# Nanobody substitutions at a helical face of a DUF7768 protein

A leucine surrounded by nanobody side chains was the most distinctive residue of the modeled site on the target, a DUF7768 domain-containing protein from Eubacteriales. It shared a helical surface with phenylalanines, other nonpolar residues and several lysines.

Target sequence, possibly a single domain of the protein: MLIYVAHPYNNEEKNKREVEEIIKTLVTNNPEHTFLSPIHTFGFMYDFVENYAQGINMCFNLLSICDRLILCGDWENSKGCKLEKGFAELRGIPTSIYDGGGIIN

Starting nanobody: QVQLQESGGGLVQAGGSLRLSCAGSGRISSLDIVAWFRQAPGKEREFVSSIEMEYDVTVYRDSVKGRFTIARDNAANAVYLQMNSLKPEDTAVYYCAAIRISDSRLYWGQGTQVTVSS

Predicted structure:
């Protein structure tokens, strides 16, 4: 499966590093799957894009081709993560919350 | 709770146009994502298009991209789907759907029939 890994970003290096450790765990436990991080794919564009809408559009286009969404970190307090969750629900993309064990069915 | 009502469906010849409208019982701008789905007889419901309501971010099913346009009209308190260059394959019941993140619920309208004759 191609799996979208959502995490709060807010242009913070701490968030980027947390995702890196999460994806290392996920890859180790699920070698048959591919994991995408929108933070690592588009995060370098944070200060370049003129408006938030372009960033959201790129993320929705990426999520549209994924088989699953995994919500990580303090996603409940992140508008970006909640939008990704809402979009996934509309598109029928299965969503789960990262639990530290990284078992994907 | 949100109640959605579709309008604008009908019969049109191939190559023609229709404009569907989705109105809410409350302010449509209070919804976070509004979408259109369609279902042909004997088929599963399928995604057509969506709009994220704060920034107007749109997504389209590949088969309608370039022919359909989703947009909001805050003055009319509605989201519309402009359907151009219609094909018989577009024949379906079209449903408006929405998500409001604050209540984590998926809301559905009752549907409007679109029939495209060859």
């Amino acid at each position: 499966m191609l799996i979208y890994v959502a995490h709060p970003y807010n242009n913070e290096e701490k968030n980027k590093r947390e995702v890196e450790e999460i994806i290392k765990t996920l890859v180790t436990n699920n070698p048959e799957h591919t994991f995408l991080s929108p933070i690592h794919t588009f995060g370098f564009m944070y200060d370049f894009v003129e408006n938030y809408a372009q960033g959201i559009n790129m993320c929705f286009n990426l999520l549209s081709i994924c088989d699953r969404l995994i919500l990580c970190g303090d996603w409940e307090n992140s508008k970006g993560c909640k939008l990704e969750k809402g979009f996934a629900e509309l598109r029928g993309i299965p969503t789960s919350i990262y639990d530290g064990g990284g078992i994907i069915n | 709770q949100v109640q959605l009502q579709e309008s604008g469906g009908g019969l049109v010849q191939a190559g023609g146009s229709l404009r569907l409208s989705c109105a809410g019982s409350g302010r449509i701008s209070s919804l976070d994502i509004v979408a259109w789905f369609r279902q042909a007889p004997g088929k599963e419901r399928e995604f057509v298009s969506s709009i994220e309501m704060e920034y107007d971010v749109t997504v389209y099913r590949d088969s309608v991209k370039g022919r359909f346009t989703i947009a909001r009209d805050n003055a009319a308190n509605a989201v519309y789907l402009q359907m151009n260059s219609l094909k018989p394959e577009d024949t379906a019941v079209y449903y408006c759907a929405a998500i409001r993140i604050s209540d984590s619920r998926l809301y559905w309208g009752q549907g409007t029939q679109v029939t495209v004759s060859s």

All structures and outcomes were computed rather than measured, so every statement about binding is a prediction from a modeled interface. Residues are numbered sequentially along each chain, without an antibody scheme.

In the starting model, target L90 met binder I33 and A35 of CDR1, framework F37, and I99 and L106 of CDR3. CDR2 lay along the target from Y52 to F60, and binder E54 formed a salt bridge with target K79. Each variant was made from, and compared with, the best design so far.

## 1. Y55P

The predicted effect of Y55P in CDR2 was strongly negative. The tyrosine had rested against target Y52, A53 and I56, whereas the proline variant could not be placed reliably. Proline removes the aromatic surface and restricts the backbone, and either change may have disturbed the loop.

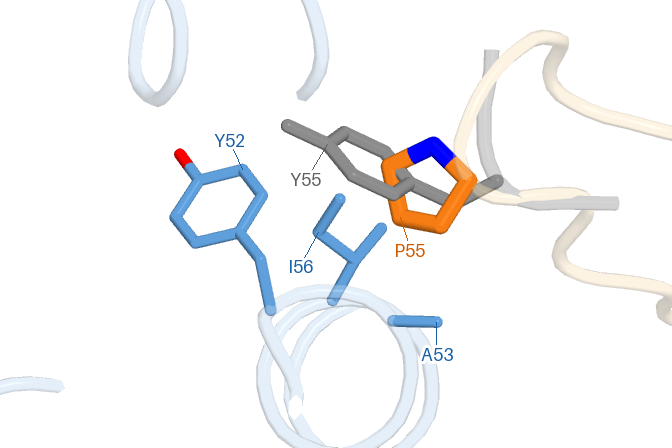
Y55P is overlaid on the earlier pose near target Y52, A53 and I56, with the old side chain gray, the new one orange and target residues blue. In every panel, a dashed line is a polar contact in that particular model; the description keeps to bonds found in a majority of the models.

## 2. I33L

I33L in CDR1 had an essentially neutral predicted effect. Leucine kept the contacts with target F87 and L90 and reached F60 and G86, while binder I101 lost target L83. The nonpolar patch apparently accepted either isomer, but the wider reach brought no advantage, and I33 was retained.

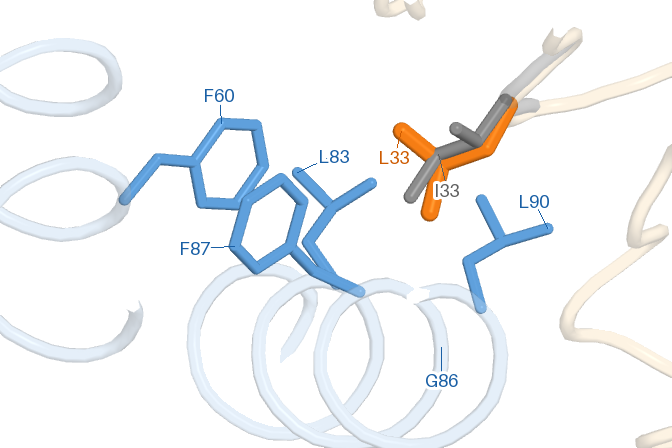
I33L is shown with target F60, L83, G86, F87 and L90.

## 3. V57Y + L106V

For V57Y + L106V, the predicted effect was negative. Binder V57 had sat among target A53, I56, N57 and F60, and binder L106 against target L90. The variant gave no dependable pose. Tyrosine may have crowded the first site, or valine may have fallen short at the second.

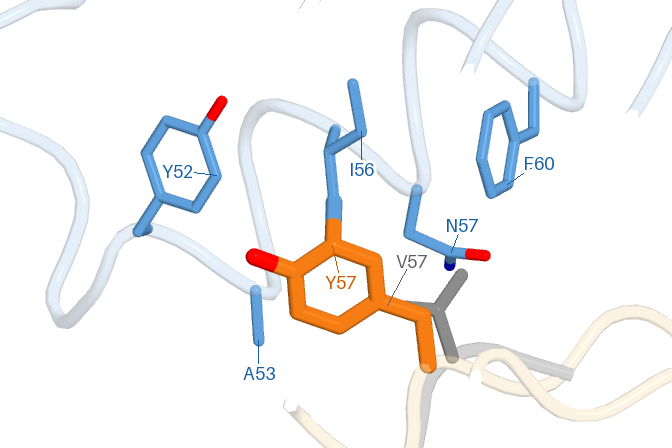
V57Y is shown with target Y52, A53, I56, N57 and F60.

## 4. Y55D + I101V

Y55D + I101V, spanning CDR2 and CDR3, had a negative predicted effect. Aspartate kept target A53 and formed a salt bridge with K79, but gave up target Y52 and I56. The shorter valine at binder position 101 retained target K82 and lost L83. The new charge pair seemingly did not make up for the reduced nonpolar packing.

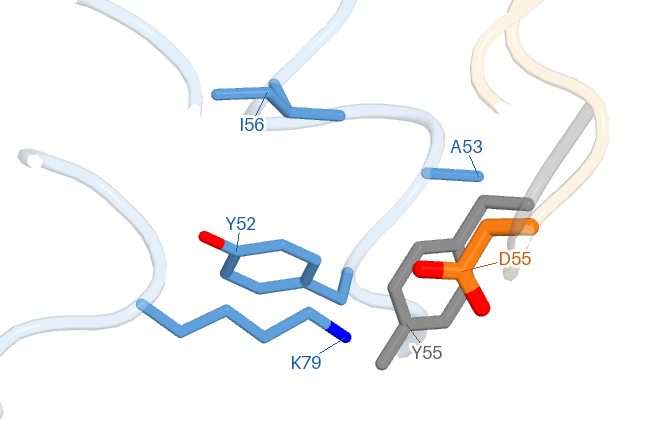
Y55D appears beside target Y52, A53, I56 and K79.

## 5. I33Y + V59I

The predicted effect was negative for I33Y + V59I. Binder I33 had touched target F87 and L90, and binder V59 in CDR2 had touched target F60 and F87. Enlarging both neighbors of F87 may have overfilled the space around it, although the variant's placement was too uncertain to show this.

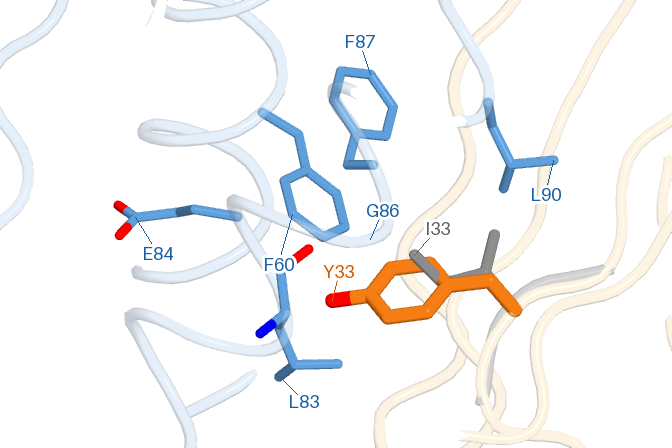
I33Y is overlaid on the earlier pose near target F60, L83, E84, G86, F87 and L90.

## 6. V57I + I101L

V57I + I101L produced a negative predicted effect. Binder residue 57 still met target A53, I56, N57 and F60, and residue 101 still met target K82 and L83. Elsewhere, binder E52 lost target F60 and binder Y55 lost target I56. Even conservative changes of shape could thus apparently loosen neighboring packing.

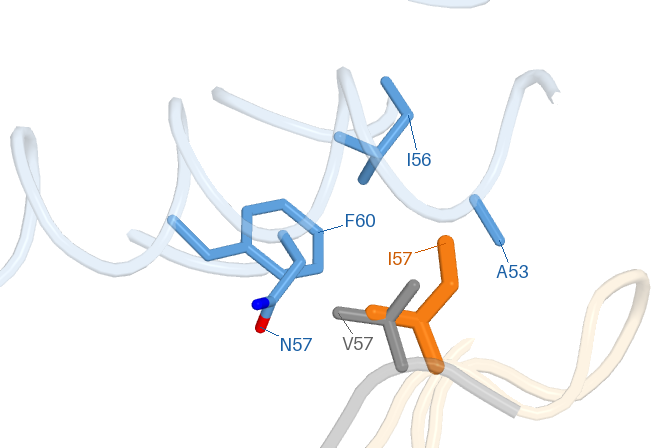
V57I is shown among target A53, I56, N57 and F60.

## 7. S50Y + E52Y

The CDR2 pair S50Y + E52Y left the prediction about unchanged. Binder S50 had only grazed target F87, whereas Y50 lay against target F60 and F87 and hydrogen-bonded to N57. Binder residue 52 exchanged target F60 and L83 for target Y52, A53 and I56.

The pose also shifted. Binder I33 moved from target F87 and L90 to F60, binder Y55 lost target I56, and binder F37 and L106 gained target R91 and E89, respectively. Gains and losses plausibly canceled, and the pair was not carried forward.

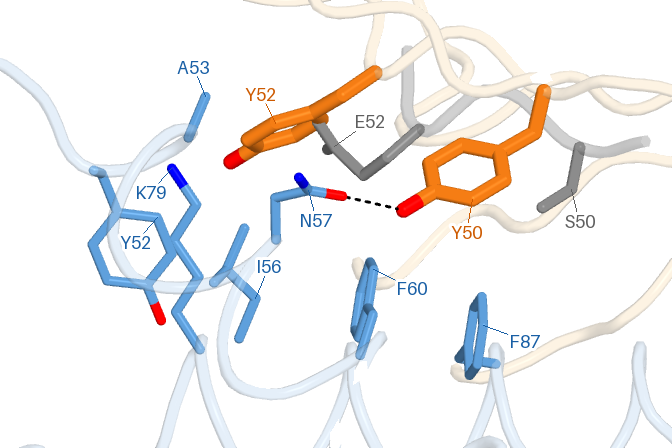
S50Y + E52Y is shown with target Y52, A53, I56, N57, F60, K79 and F87.

## 8. Y55I

With Y55I, the predicted effect was negative. Isoleucine kept target Y52 and A53 but did not reach I56, and binder E52 lost target F60. Nonpolar character alone appeared insufficient here, perhaps because branching next to the backbone suited the loop poorly.

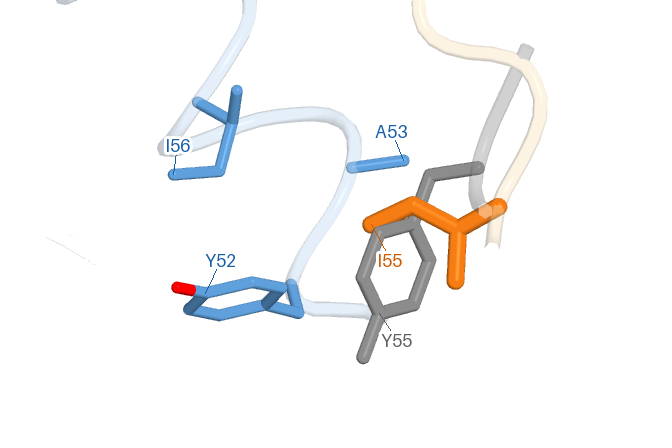
Y55I appears beside target Y52, A53 and I56.

## 9. I33V + E54G

A negative predicted effect followed from I33V + E54G. The substitutions shortened a side chain that had met target F87 and L90 and removed the carboxylate paired with target K79. No reliable pose emerged, and lost packing, lost charge pairing or glycine's flexibility could each have contributed.

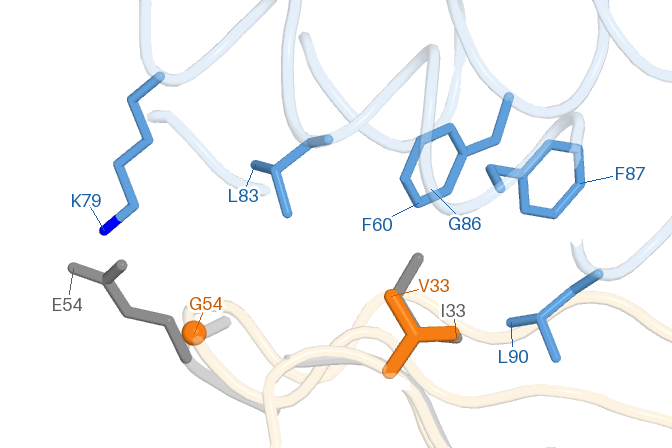
I33V + E54G is overlaid on the earlier pose near target F60, K79, L83, G86, F87 and L90.

## 10. S102D + L106I

The predicted effect of S102D + L106I in CDR3 was positive, and this variant became the best design so far. Binder residue 102 had no stable target contact before or after, and isoleucine at 106 met target L90 as leucine had. The contacts therefore did not explain the gain. A closer fit to L90 or attraction between aspartate and the target's lysines was possible, but neither substitution was tested alone. Both were carried forward.

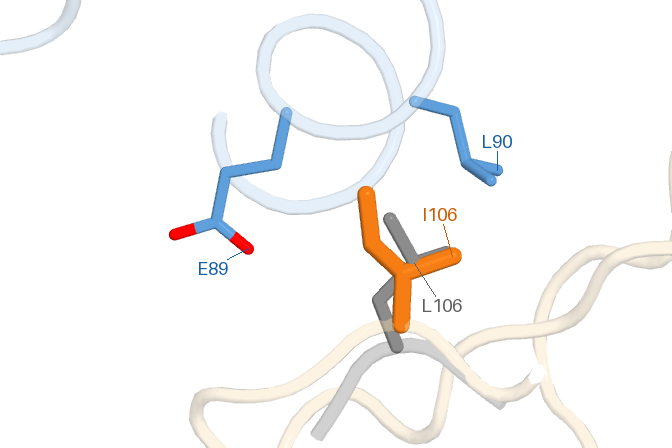
L106I is shown with target E89 and L90.

## 11. I33L + V57T

I33L + V57T had a strongly negative predicted effect. Binder L33 again added target F60 and G86 to F87 and L90. Threonine at 57 kept target I56 and N57 and hydrogen-bonded to the backbone of A53, but lost F60. Because I33L alone had been neutral in the starting design, the likelier cause was a hydroxyl replacing a methyl in a largely nonpolar site, although a joint effect was not excluded.

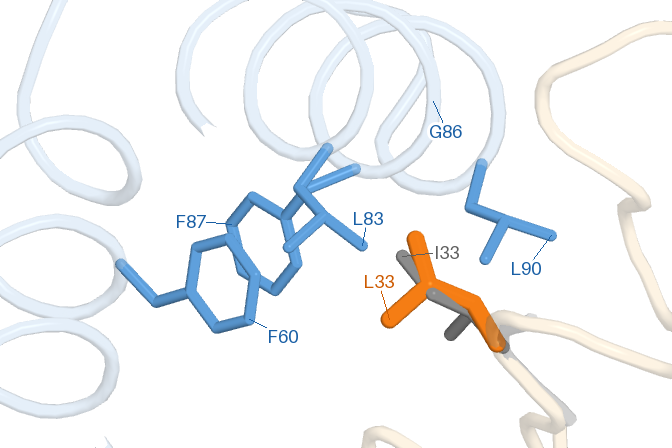
I33L appears among target F60, L83, G86, F87 and L90.

## 12. Y55L

Y55L made little predicted difference and was not adopted. Leucine retained target Y52 and A53 and lost I56, just as isoleucine had. That loss alone therefore could not readily explain the Y55I result. Leucine, like tyrosine, branches farther from the backbone, which may have suited CDR2 better.

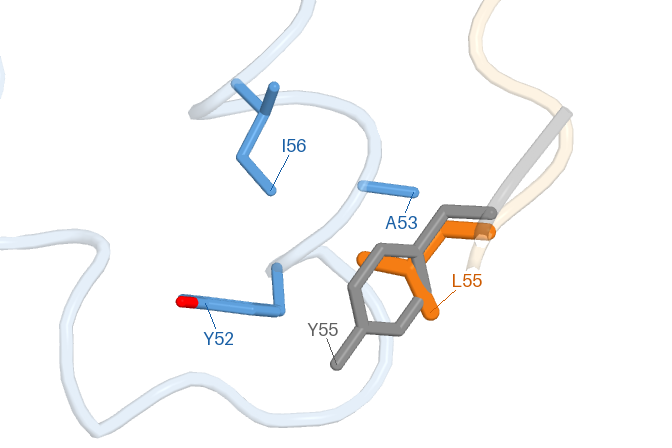
Y55L is shown with target Y52, A53 and I56.

## 13. I101D + I106W

For I101D + I106W, the predicted effect was strongly negative. In the best design so far, binder I101 lay against target K79, K82 and L83, and binder I106 against target L90. The variant could not be positioned with confidence. Lysines offer nonpolar stems as well as charged tips, so aspartate may have sacrificed useful packing, while tryptophan may have been too bulky beside L90.

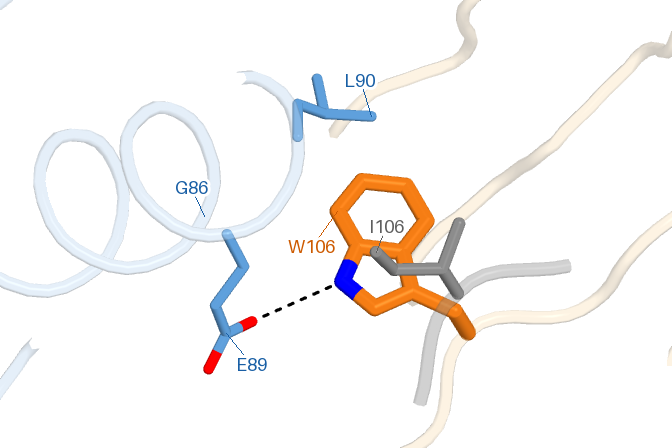
I106W is shown with target G86, E89 and L90.

## 14. I33V + I106D

The predicted effect of I33V + I106D was large and negative. Both isoleucines had touched target L90, with binder I33 also meeting target F87, and the variant yielded no trustworthy arrangement. Trimming one and charging the other probably left this nonpolar patch poorly covered.

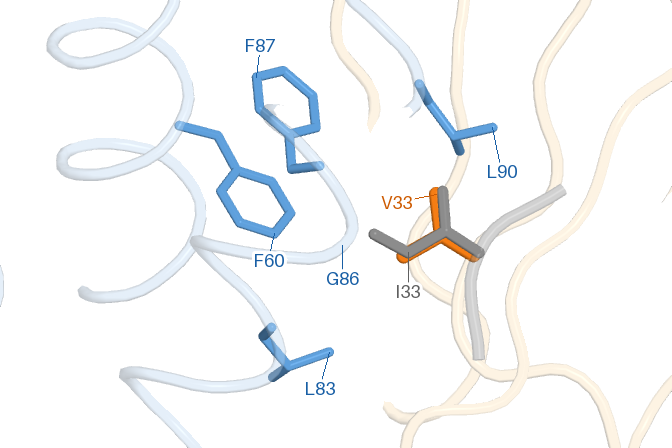
I33V appears with target F60, L83, G86, F87 and L90.

## 15. I33E + I106G

I33E + I106G gave a strongly negative predicted effect. Glutamate put a charge where isoleucine had met target F87 and L90, and glycine removed another side chain from against L90. The pose was unresolved, but the result was consistent with the cost of burying an unpaired carboxylate and losing hydrophobic contact.

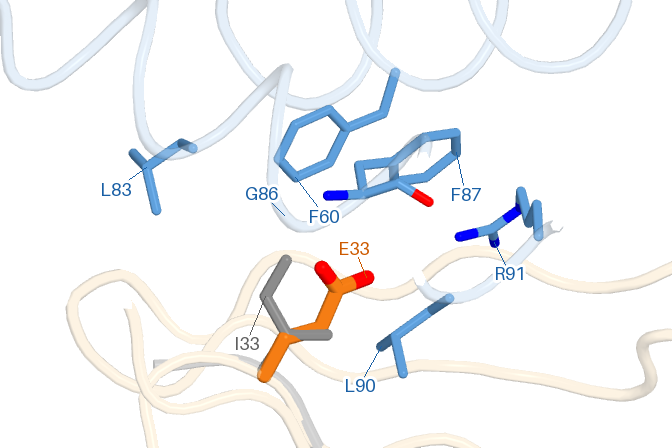
I33E is shown with target F60, L83, G86, F87, L90 and R91.

## 16. S50A + Y55F

The predicted effect of S50A + Y55F was roughly neutral, and neither substitution was kept. Alanine lacked serine's marginal contact with target F87, while phenylalanine preserved the packing against target Y52, A53 and I56. Both binder hydroxyl groups therefore seemed dispensable.

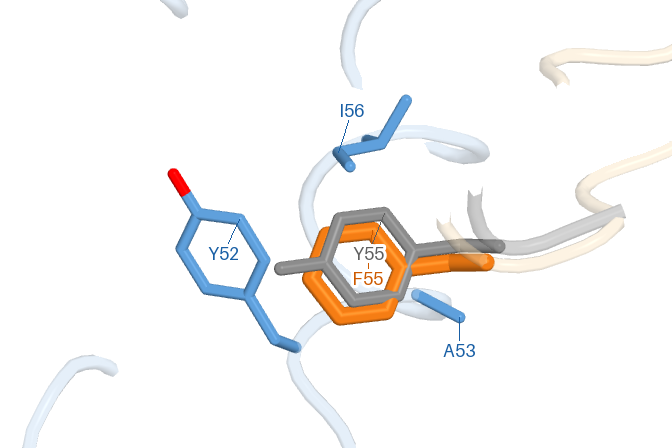
Y55F appears beside target Y52, A53 and I56.

## 17. D103T

D103T in CDR3 had a positive predicted effect and was carried into the best design so far. Neither aspartate nor threonine made steady contact with the target. However, the adjacent binder S104 gained a hydrogen bond to target K85, and binder A35 and E52 recovered their starting contacts with target L90 and L83, respectively. The benefit was probably indirect, perhaps through altered loop shape or relief of repulsion from binder D102.

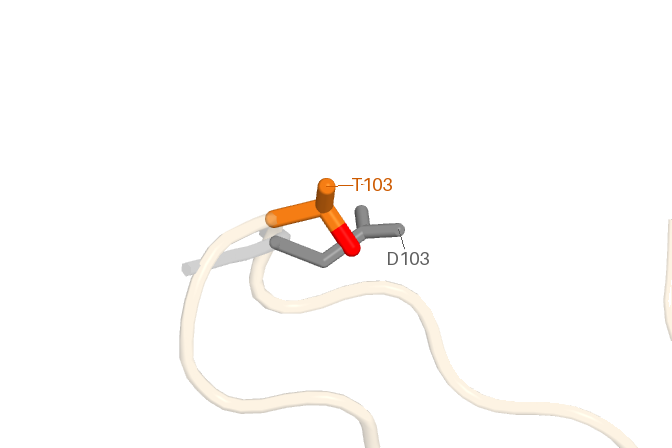
D103T is shown with no target residue near enough to be drawn.

## 18. E52Y + I99S

With E52Y + I99S, the predicted effect was strongly negative. Tyrosine at binder position 52 kept target F60 and L83 and added I56, and binder I106 gained target E89. Serine at 99 in CDR3 still touched target L90 but lost G86. A small polar residue may have covered this helix poorly, although the tyrosine could also have contributed.

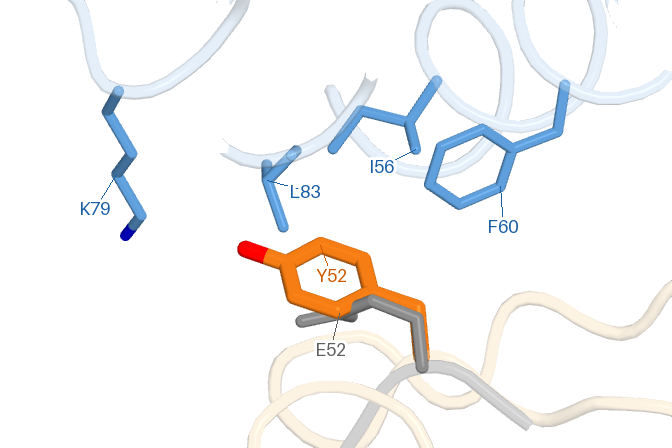
E52Y is shown with target I56, F60, K79 and L83.

## Final design and target preferences

The best design overall carried S102D + D103T + L106I, whose combined predicted effect relative to the start was strongly positive. Its confidently modeled interface preserved the starting contacts and added hydrogen bonding from binder S104 to target K85 and E89.

Final nanobody: QVQLQESGGGLVQAGGSLRLSCAGSGRISSLDIVAWFRQAPGKEREFVSSIEMEYDVTVYRDSVKGRFTIARDNAANAVYLQMNSLKPEDTAVYYCAAIRIDTSRIYWGQGTQVTVSS

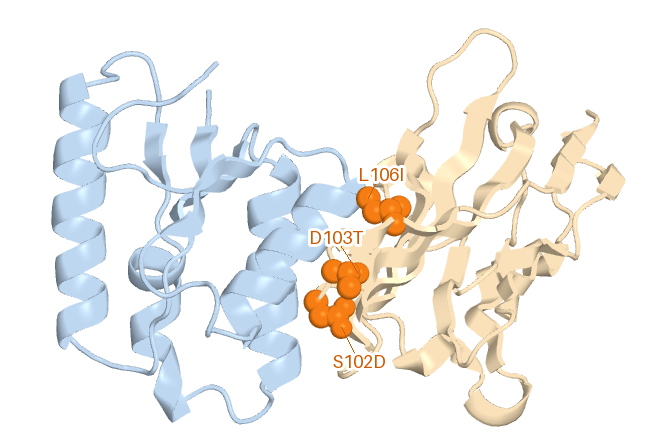
The final complex is shown with the target pale blue, the binder pale orange and the side chains that differ from the start as orange spheres.

The predictions favored medium-sized aliphatic side chains around target L90, with isoleucine at binder positions 33, 99 and 106 beside A35 and F37. Leucine was tolerated at 33. In CDR2, they favored keeping valines at 57 and 59 against target F60, and tyrosine, phenylalanine or leucine at 55 against target Y52 and A53. Near the target's lysines, the preferred design kept binder E54 paired with K79 and a nonpolar I101 against K82 and L83. Its gains came from modest CDR3 changes, including one isolated at a position with no steady target contact.

The predictions disfavored proline or isoleucine at binder position 55. On the less certain evidence of paired substitutions, they also argued against a larger or polar residue at 57, replacement of I101, and charged, much smaller or bulky aromatic side chains in place of the isoleucines around target L90.